How can a binder grip a surface that mixes oily side chains, charges and exposed backbone? This site on human spectrin beta chain, non-erythrocytic 5 (SPTBN5) presents all three, and each calls for a different partner: nonpolar packing, an opposite charge or a well-placed hydrogen bond. Nothing here has been assayed; every structure and effect on binding is a model's prediction.

The target sequence: TPTMEGSLEFKQHLLPGGRQPSSSSWDSCRGNLQGSSLSLFLDERMAAEKVASIALLDLTGARCERLRGRHGRKHTFSLRLTSGAEILFAAPSEEQAESWWRALGSTAA

The starting binder, a 123-residue nanobody: DVQLVESGGGLVQPGGSLRLSCAASGRTFSSYAVGWFRQAPGKEREFIGAIMWRGGSTYYAVSEKGRFTISRDNSKNTLYLQMNSLRPEDTAVYYCAAKSGFTWELPTEYDYWGQGTLVTVSS

Computed backbone of the complex, before any changes:
């Protein structure tokens, strides 16, 4: 049973090593937080089957911060991994963004 | 799970252009990032650039900036590598490859590989 699950938008802000991508864009996913891992799936069906995740993010040592809507979205937070990669997330509401931020922060700490 | 087939290679003169295709199939292919690599005889595989199928980032090797463009056609489940201003040193077998996770440039991170398509740049 996941600690938290729900719809998110995501955008890769930095690649591993802290390098900038040539371009990036927002897209939707289904996030699934279990233990110290955050899995991103294409949609609810892939998440339920737990197949072919877009990404499996190890949260150990990661930093999670609430953001202002600087990247074209309102209810945002960021996740900086120890690899130097940084992913931006947008939740459907401020309440959900807060819930994600709180859950990810406690897991990363 | 994911199958990739490159096509479009061939002989082209210096200064010319060529567009390579990477056709993807399999139920889960759109969850992956796809990278383009090339390998000249006697050399290690070289990263060219990568793109996520869905909503992700595009990333190019610094050395290829400005000459090569990666694009996708979701209606055909195909990615393209547009190569312009080709030079003899671009001669290589070109591969597309797929991995789970965000784009990255190391060939060892890629689980699925196409068979390759040969590009020869010669007068």
């Amino acid at each position: 049973t996941p600690t938290m699950e729900g719809s998110l938008e995501f955008k890769q802000h930095l690649l591993p090593g802290g390098r900038q991508p040539s371009s990036s864009s927002w897209d939707s996913c289904r996030g699934n937080l279990q233990g110290s891992s955050l899995s991103l799936f294409l949609d609810e069906r892939m998440a339920a089957e737990k197949v072919a995740s877009i990404a499996l993010l190890d949260l150990t040592g990661a930093r999670c911060e609430r953001l202002r809507g600087r990247h074209g979205r309102k209810h945002t937070f960021s996740l900086r991994l120890t690899s130097g990669a940084e992913i931006l997330f947008a939740a459907p509401s401020e309440e959900q963004a807060e819930s994600w931020w709180r859950a990810l922060g406690s897991t990363a700490a | 799970d994911v199958q990739l087939v490159e096509s479009g290679g061939g002989l082209v003169q210096p200064g010319g252009s060529l567009r390579l295709s990477c056709a993807a199939s399999g139920r889960t292919f759109s969850s992956y990032a796809v990278g383009w690599f090339r390998q000249a005889p006697g050399k290690e595989r070289e990263f060219i650039g990568a793109i996520m199928w869905r909503g992700g980032s595009t990333y190019y090797a610094v050395s290829e900036k400005g000459r090569f463009t990666i694009s996708r056609d979701n209606s055909k489940n195909t990615l393209y590598l547009q190569m312009n201003s080709l030079r003899p040193e671009d001669t290589a077998v070109y591969y597309c490859a797929a991995k789970s996770g965000f784009t990255w440039e190391l060939p060892t991170e890629y689980d699925y590989w196409g068979q390759g398509t040969l590009v020869t740049v010669s007068s």

Numbering is sequential along each chain and follows no antibody scheme. At the start, the binder's CDR1 loop rests on target M46 and A52, CDR2 runs along a serine-rich stretch, and CDR3 sets F102 against target F10, Q12, A55, L57 and I87. Each mutant is made from, and compared with, the best design so far.

## Mutant 1

If I introduce V34M+M52S+G55S, does binding go down? Yes, it is predicted to drop, and the starting design stays. Binder G55 had hydrogen-bonded through its backbone to target S25 and D27, while M52 only grazed the target and V34 had no lasting contact. The mutant cannot be placed reliably. Glycine allows backbone shapes that serine resists, which may matter here.

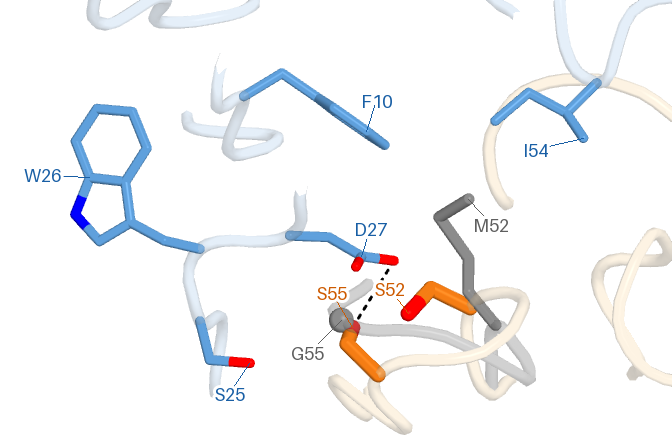
G55S and M52S, with old side chains in gray, new ones in orange, and target F10, S25, D27 and I54 in blue. Dashes in these pictures mark polar contacts in a single prediction; only those that persist from model to model count as bonds in the text.

## Mutant 2

Does S57F+T58L+Y59E help, hurt or do neither? It hurts predicted binding badly and is discarded, with no trustworthy pose. Binder S57, T58 and Y59 had hydrogen-bonded to target Q12, S23 and R19, respectively. Removing all three hydroxyls, along with the ring lying on target L15, plausibly dismantles this polar edge.

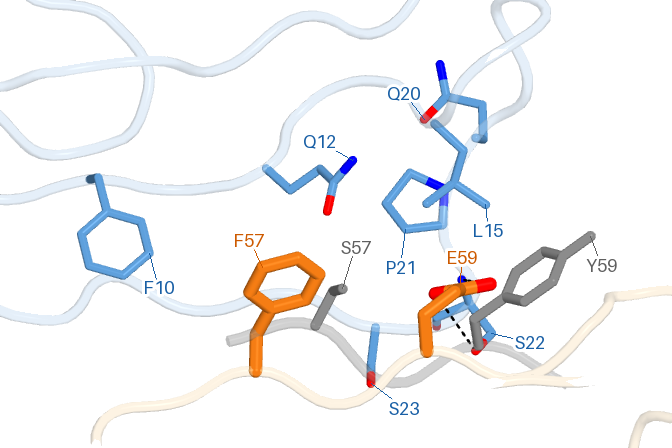
Y59E and S57F beside target Q12, L15 and P21.

## Mutant 3

Does V34M+M52S+T103V reduce the binder's affinity? No, it raises the predicted affinity and becomes the best design so far. Binder M34 makes no lasting contact, and V103 only brushes the target. With M52 shortened, neighboring W53 settles on target F10 and I54, perhaps using the freed room. Binder G56 gains a backbone bond to target S25, although R27 loses its salt bridge to target E49. Since V34M+M52S is tolerated here, G55S becomes the likely culprit in mutant 1.

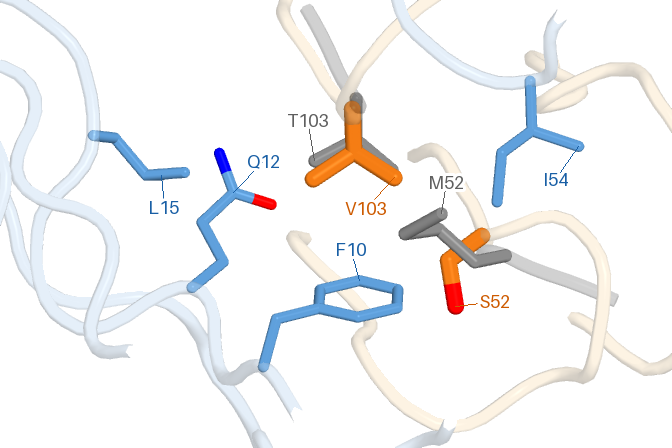
T103V and M52S with target F10, Q12, L15 and I54.

## Mutant 4

Is this binder improved by R27F+A50G+V103T? In the model it appears so, and all three mutations carry forward. Restored T103 lies against target P16, while binder F27 and G50 have no stable contacts. Binder S57 and T58 gain hydrogen bonds to target S25 and S23, possibly outweighing Y59's lost bond to target R19.

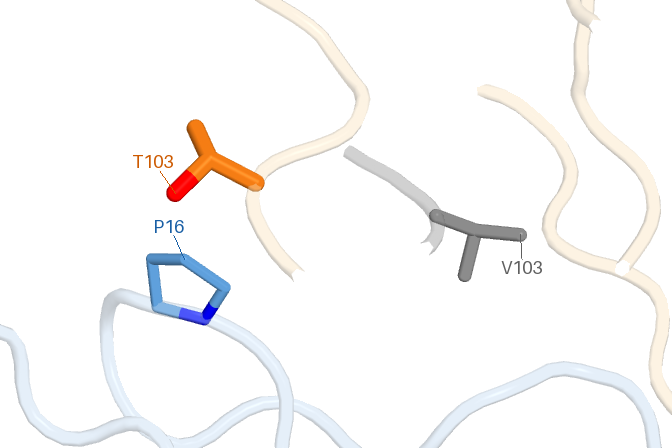
V103T beside target P16, with the old binder overlaid on the new pose.

## Mutant 5

Would F27R+S100T+G101D compromise the binder's hold? Yes, the predicted hold weakens, so the mutant is dropped. Binder R27 and T100 touch only lightly, and D101 lacks glycine's backbone hydrogen bond to target I54. A side chain at 101 may obstruct that close approach.

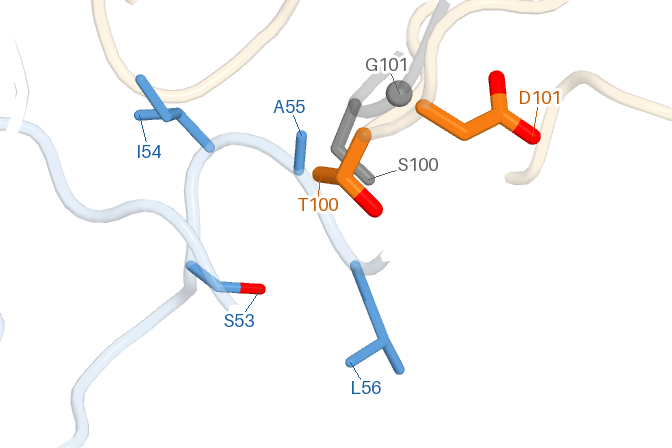
S100T and G101D near target S53, I54, A55 and L56.

## Mutant 6

How does binding shift, if at all, with G101W+F102E? Predicted binding shifts sharply downward, no dependable pose emerges, and neither mutation is kept. Tryptophan adds bulk where binder G101 met the target's backbone. Glutamate replaces the ring nestled among target F10, L40, A55, L57 and I87, where burying a charge is probably costly.

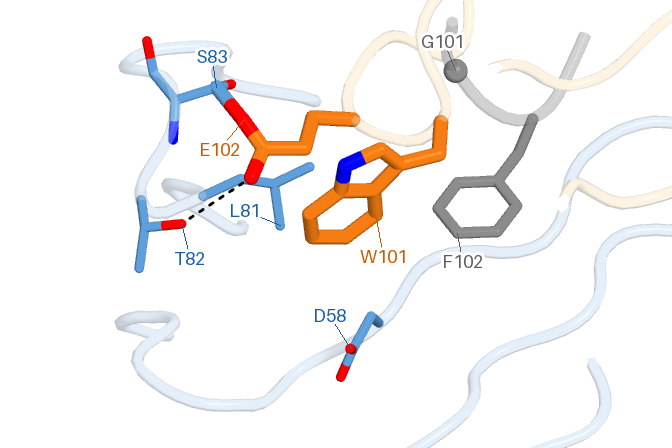
F102E and G101W with target D58, L81, T82 and S83, the old binder overlaid on the new pose.

## Mutant 7

So if I introduce F27R+A33G, does binding go down? No, it is predicted to rise slightly, making this the best design so far. Binder R27 skims target V51, position 33 stays out of contact, and binder Y60 loses a backbone bond to target R19. These contacts do not explain the small gain.

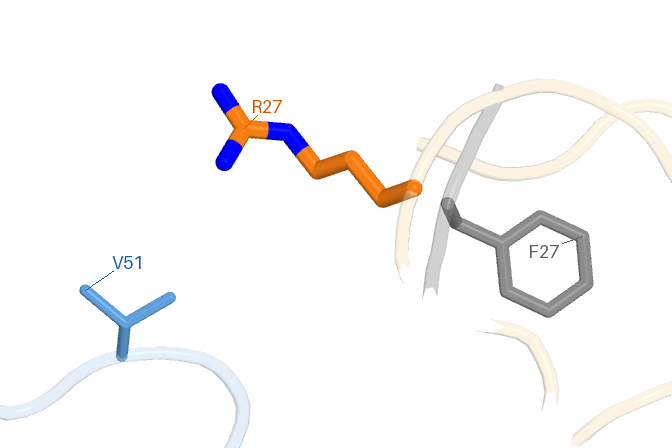
F27R beside target V51.

## Mutant 8

How would you rate G56T+F102M+T103V: helpful, harmful or neutral? The prediction is very harmful, with no reliable placement, so it is set aside. Threonine may distort binder G56's backbone bond to target S25, and flexible methionine may fill the nonpolar patch less well than a flat ring. Binder T103, which rested on target P16, changes too, so the blame cannot be assigned.

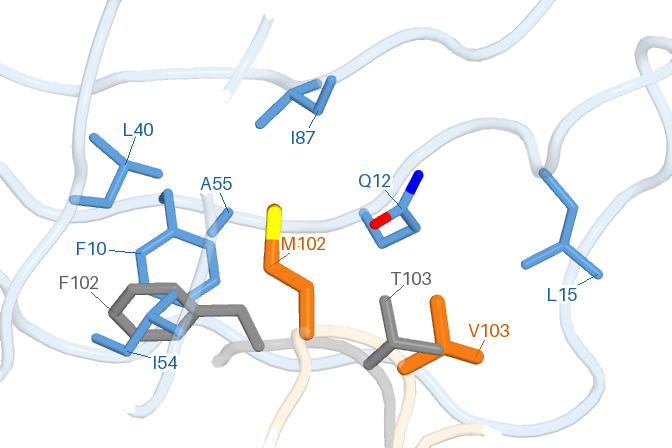
F102M and T103V with target F10, Q12, L40 and I87, the old binder overlaid on the new pose.

## Mutant 9

Does G33A+S100V reduce affinity for the target? Yes, it reduces the computed affinity and is not kept. Binder A33 has no lasting contact, and V100 meets target I54 as serine did. The cost may lie farther along CDR3, where F102 and W104 lose hydrogen bonds to target Q12 and T103 leaves target P16.

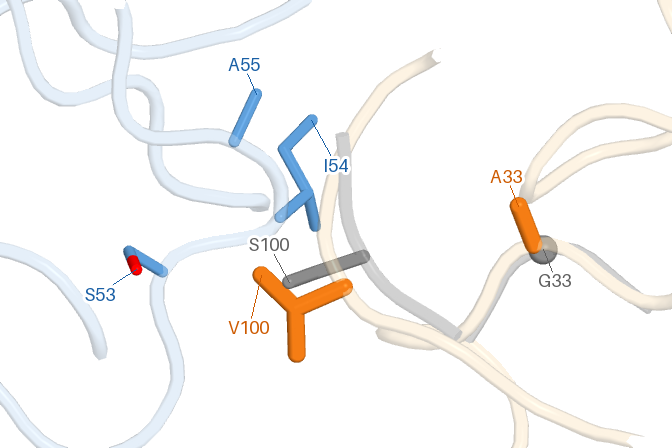
S100V and G33A with target S53, I54 and A55.

## Mutant 10

Is the binder improved by R27F+S30R+G33A+S57T+S100T? The prediction suggests so, and all five carry forward. Where binder S30 only grazed target L42, R30 lies against it and forms a salt bridge with target D43, despite the like charge of target R45 nearby. Binder T57 trades a hydrogen bond to target S25 for one to S24 and leans on target P21, while T100 stays on target I54. Any of these could contribute.

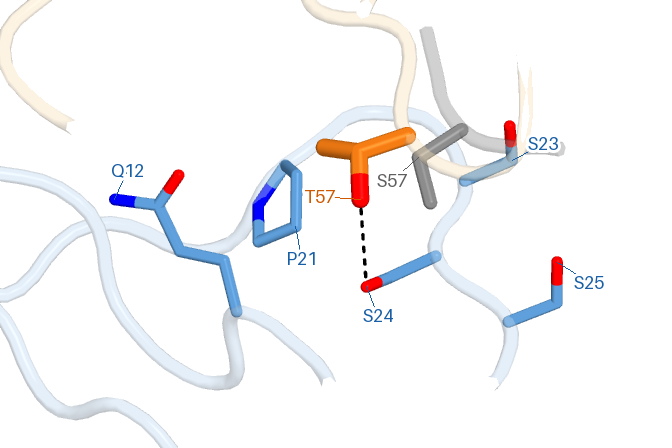
S57T among target P21, S23, S24 and S25.

## Mutant 11

Would T28R+R30S+T103V be likely to loosen the binder's grip? Yes, greatly in the model, so it is rejected. Binder R28 contacts target M46 in place of A52, S30 gives up the salt bridge to target D43, and V103 no longer rests on target P16. Binder S31 also loses target A52, suggesting that CDR1 sits less securely.

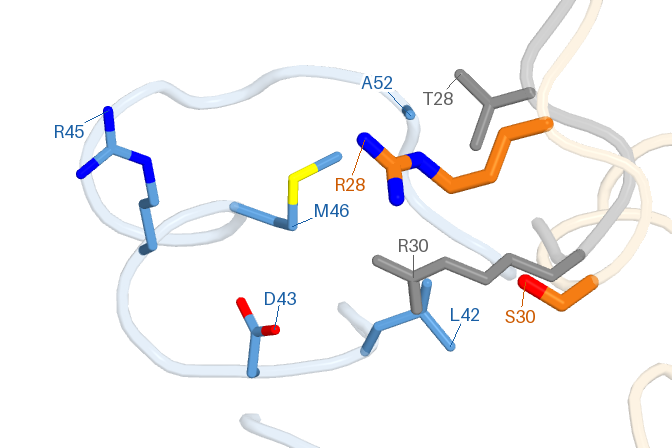
R30S and T28R with target L42, D43, R45, M46 and A52.

## Mutant 12

Can you tell how binding shifts, if at all, with T28I? Predicted binding hardly shifts, and T28 stays. Threonine's packing against target A52 gives way to light contact with target M46 and A52, apparently an even trade.

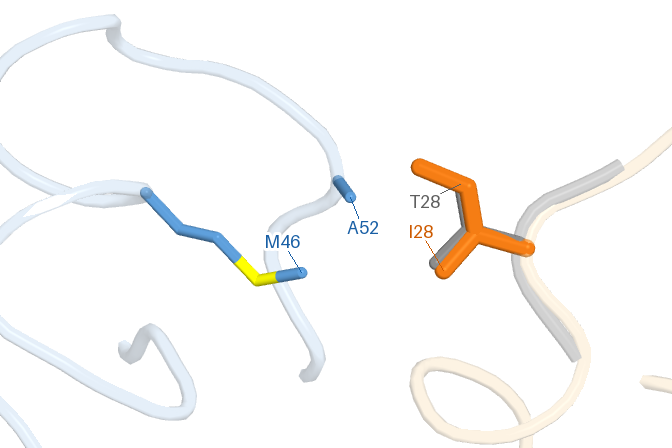
T28I near target M46 and A52.

## Mutant 13

If I introduce T28I+E64V+T103S, does binding go down? No, it is predicted to go up, giving a new best design so far. Binder I28 now rests on target M46, S103 eases off target P16, and W104 gains packing against target L15. Framework position 64 makes no stable contact either way. Because T28I alone is neutral, the gain probably needs at least one of the other mutations.

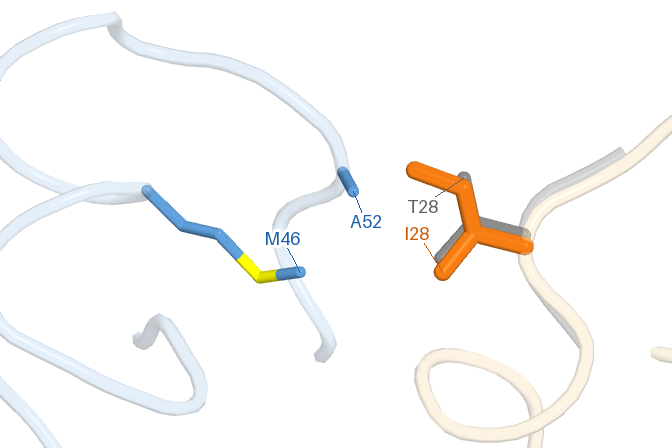
T28I with target M46 and A52.

## Mutant 14

Does I28L+M34V help, hurt or leave things level? It is predicted to be about neutral and is not adopted. Leucine covers target M46 much as its isomer isoleucine does, and binder position 34 remains out of contact.

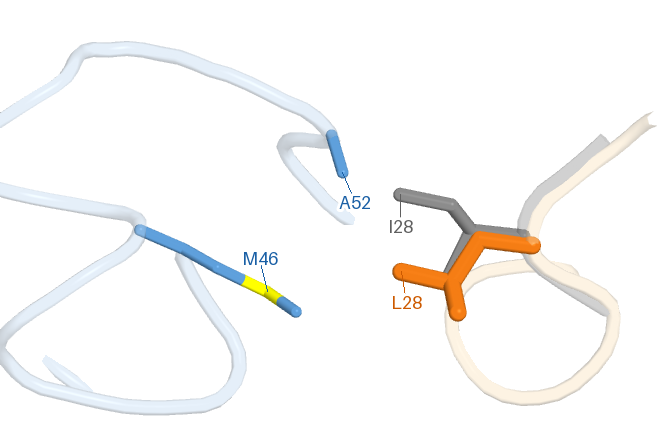
I28L near target M46 and A52.

## Mutant 15

Does T108S reduce the binder's affinity? No, it leaves the predicted affinity about as it is, and T108 stays. Neither residue contacts the target steadily. Binder I28 and W104 lose their packing on target M46 and L15, hinting that those contacts contribute little.

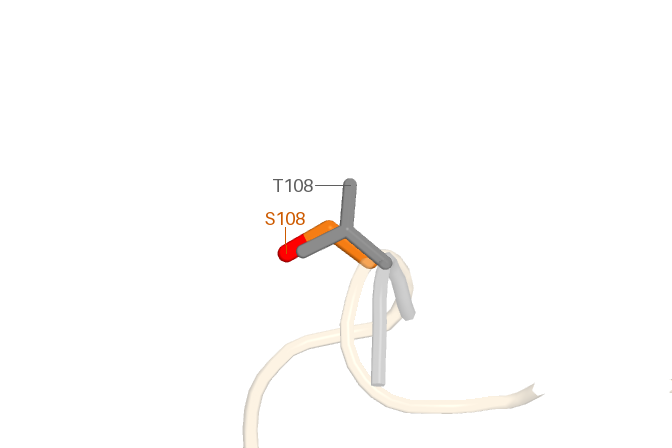
T108S, with no target residue close enough to draw.

## Mutant 16

Is this binder improved by M34V+S52A? It appears not; the prediction scarcely changes, and the pair is left behind. Neither position engages the target before or after, and packing on target M46 and L15 again lapses without evident cost. Alanine, small like serine, may leave binder W53 the same room.

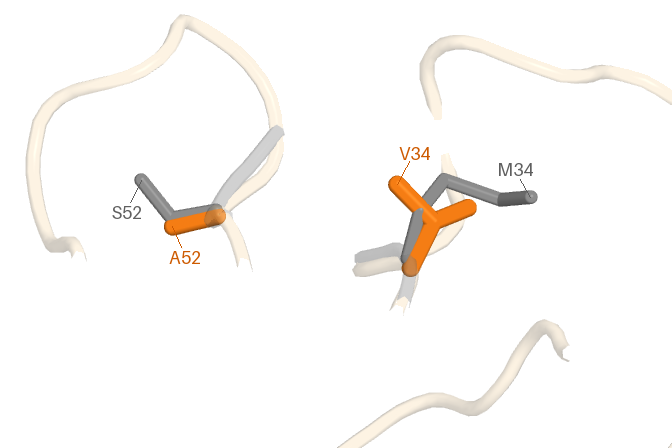
M34V and S52A, with no target residue near enough to show.

## Mutant 17

Would E109D compromise the hold on the target? That is unlikely; the modelled hold stays about the same, and E109 is retained. The shorter side chain keeps its charge and still has no steady target partner, though binder I28 slips off target M46.

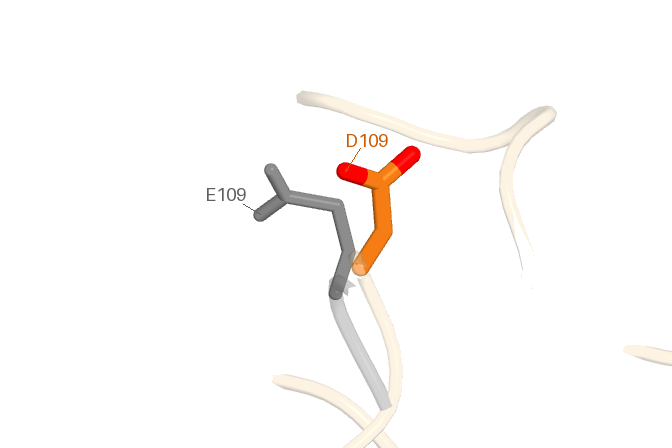
E109D, with no target residue within drawing range.

## Mutant 18

How does binding shift, if at all, with T108S+E109D? It shows no real shift in the prediction, so neither mutation is kept. Both positions remain out of contact, and added packing of binder I28 on target A52 brings no evident benefit.

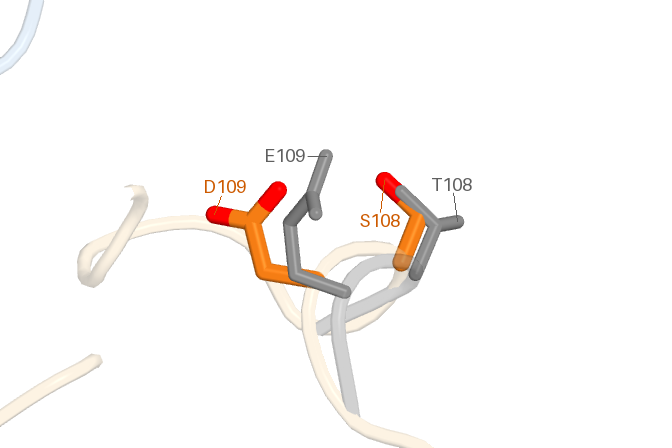
T108S and E109D, with no target residue close enough to appear.

## What the target wants

The best design overall is mutant 13: DVQLVESGGGLVQPGGSLRLSCAASGFIFRSYAMGWFRQAPGKEREFIGGISWRGGTTYYAVSVKGRFTISRDNSKNTLYLQMNSLRPEDTAVYYCAAKTGFSWELPTEYDYWGQGTLVTVSS

It differs from the start by R27F+T28I+S30R+V34M+A50G+M52S+S57T+E64V+S100T+T103S. It is predicted to bind far better, through a confidently modelled interface.

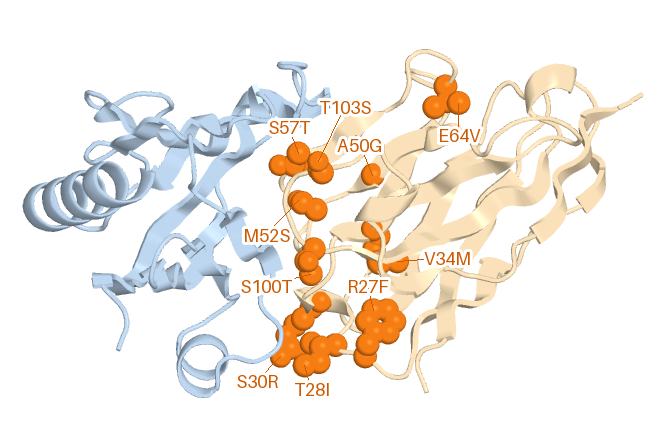
The final complex, with the target pale blue, the binder pale orange and side chains that differ from the start as orange spheres.

The predictions favor a CDR3 with glycine at 101, pairing with the backbone of target I54, and phenylalanine at 102, covering the nonpolar patch around target F10, L40, L57 and I87. Beside them, binder W104 hydrogen-bonds to target Q12 and acidic E105 pairs with target R19.

In CDR2, they favor a small residue at 52, with aromatic W53 on target F10 and I54 and positive R54 opposite target D27. Glycines at 55 and 56 and small hydroxyl side chains at 57 and 58 suit target S22 through S25, while binder Y59 covers target L15. In CDR1, arginine at 30 appears useful against target L42, though its salt bridge is absent from the final model.

Conservative swaps at binder 28, 34, 108 and 109 matter little. The predictions argue against adding side chains at G55, G56 or G101, replacing the F102 ring, or stripping the hydroxyls from 57 through 59, although each warning comes from mutations tried in combination.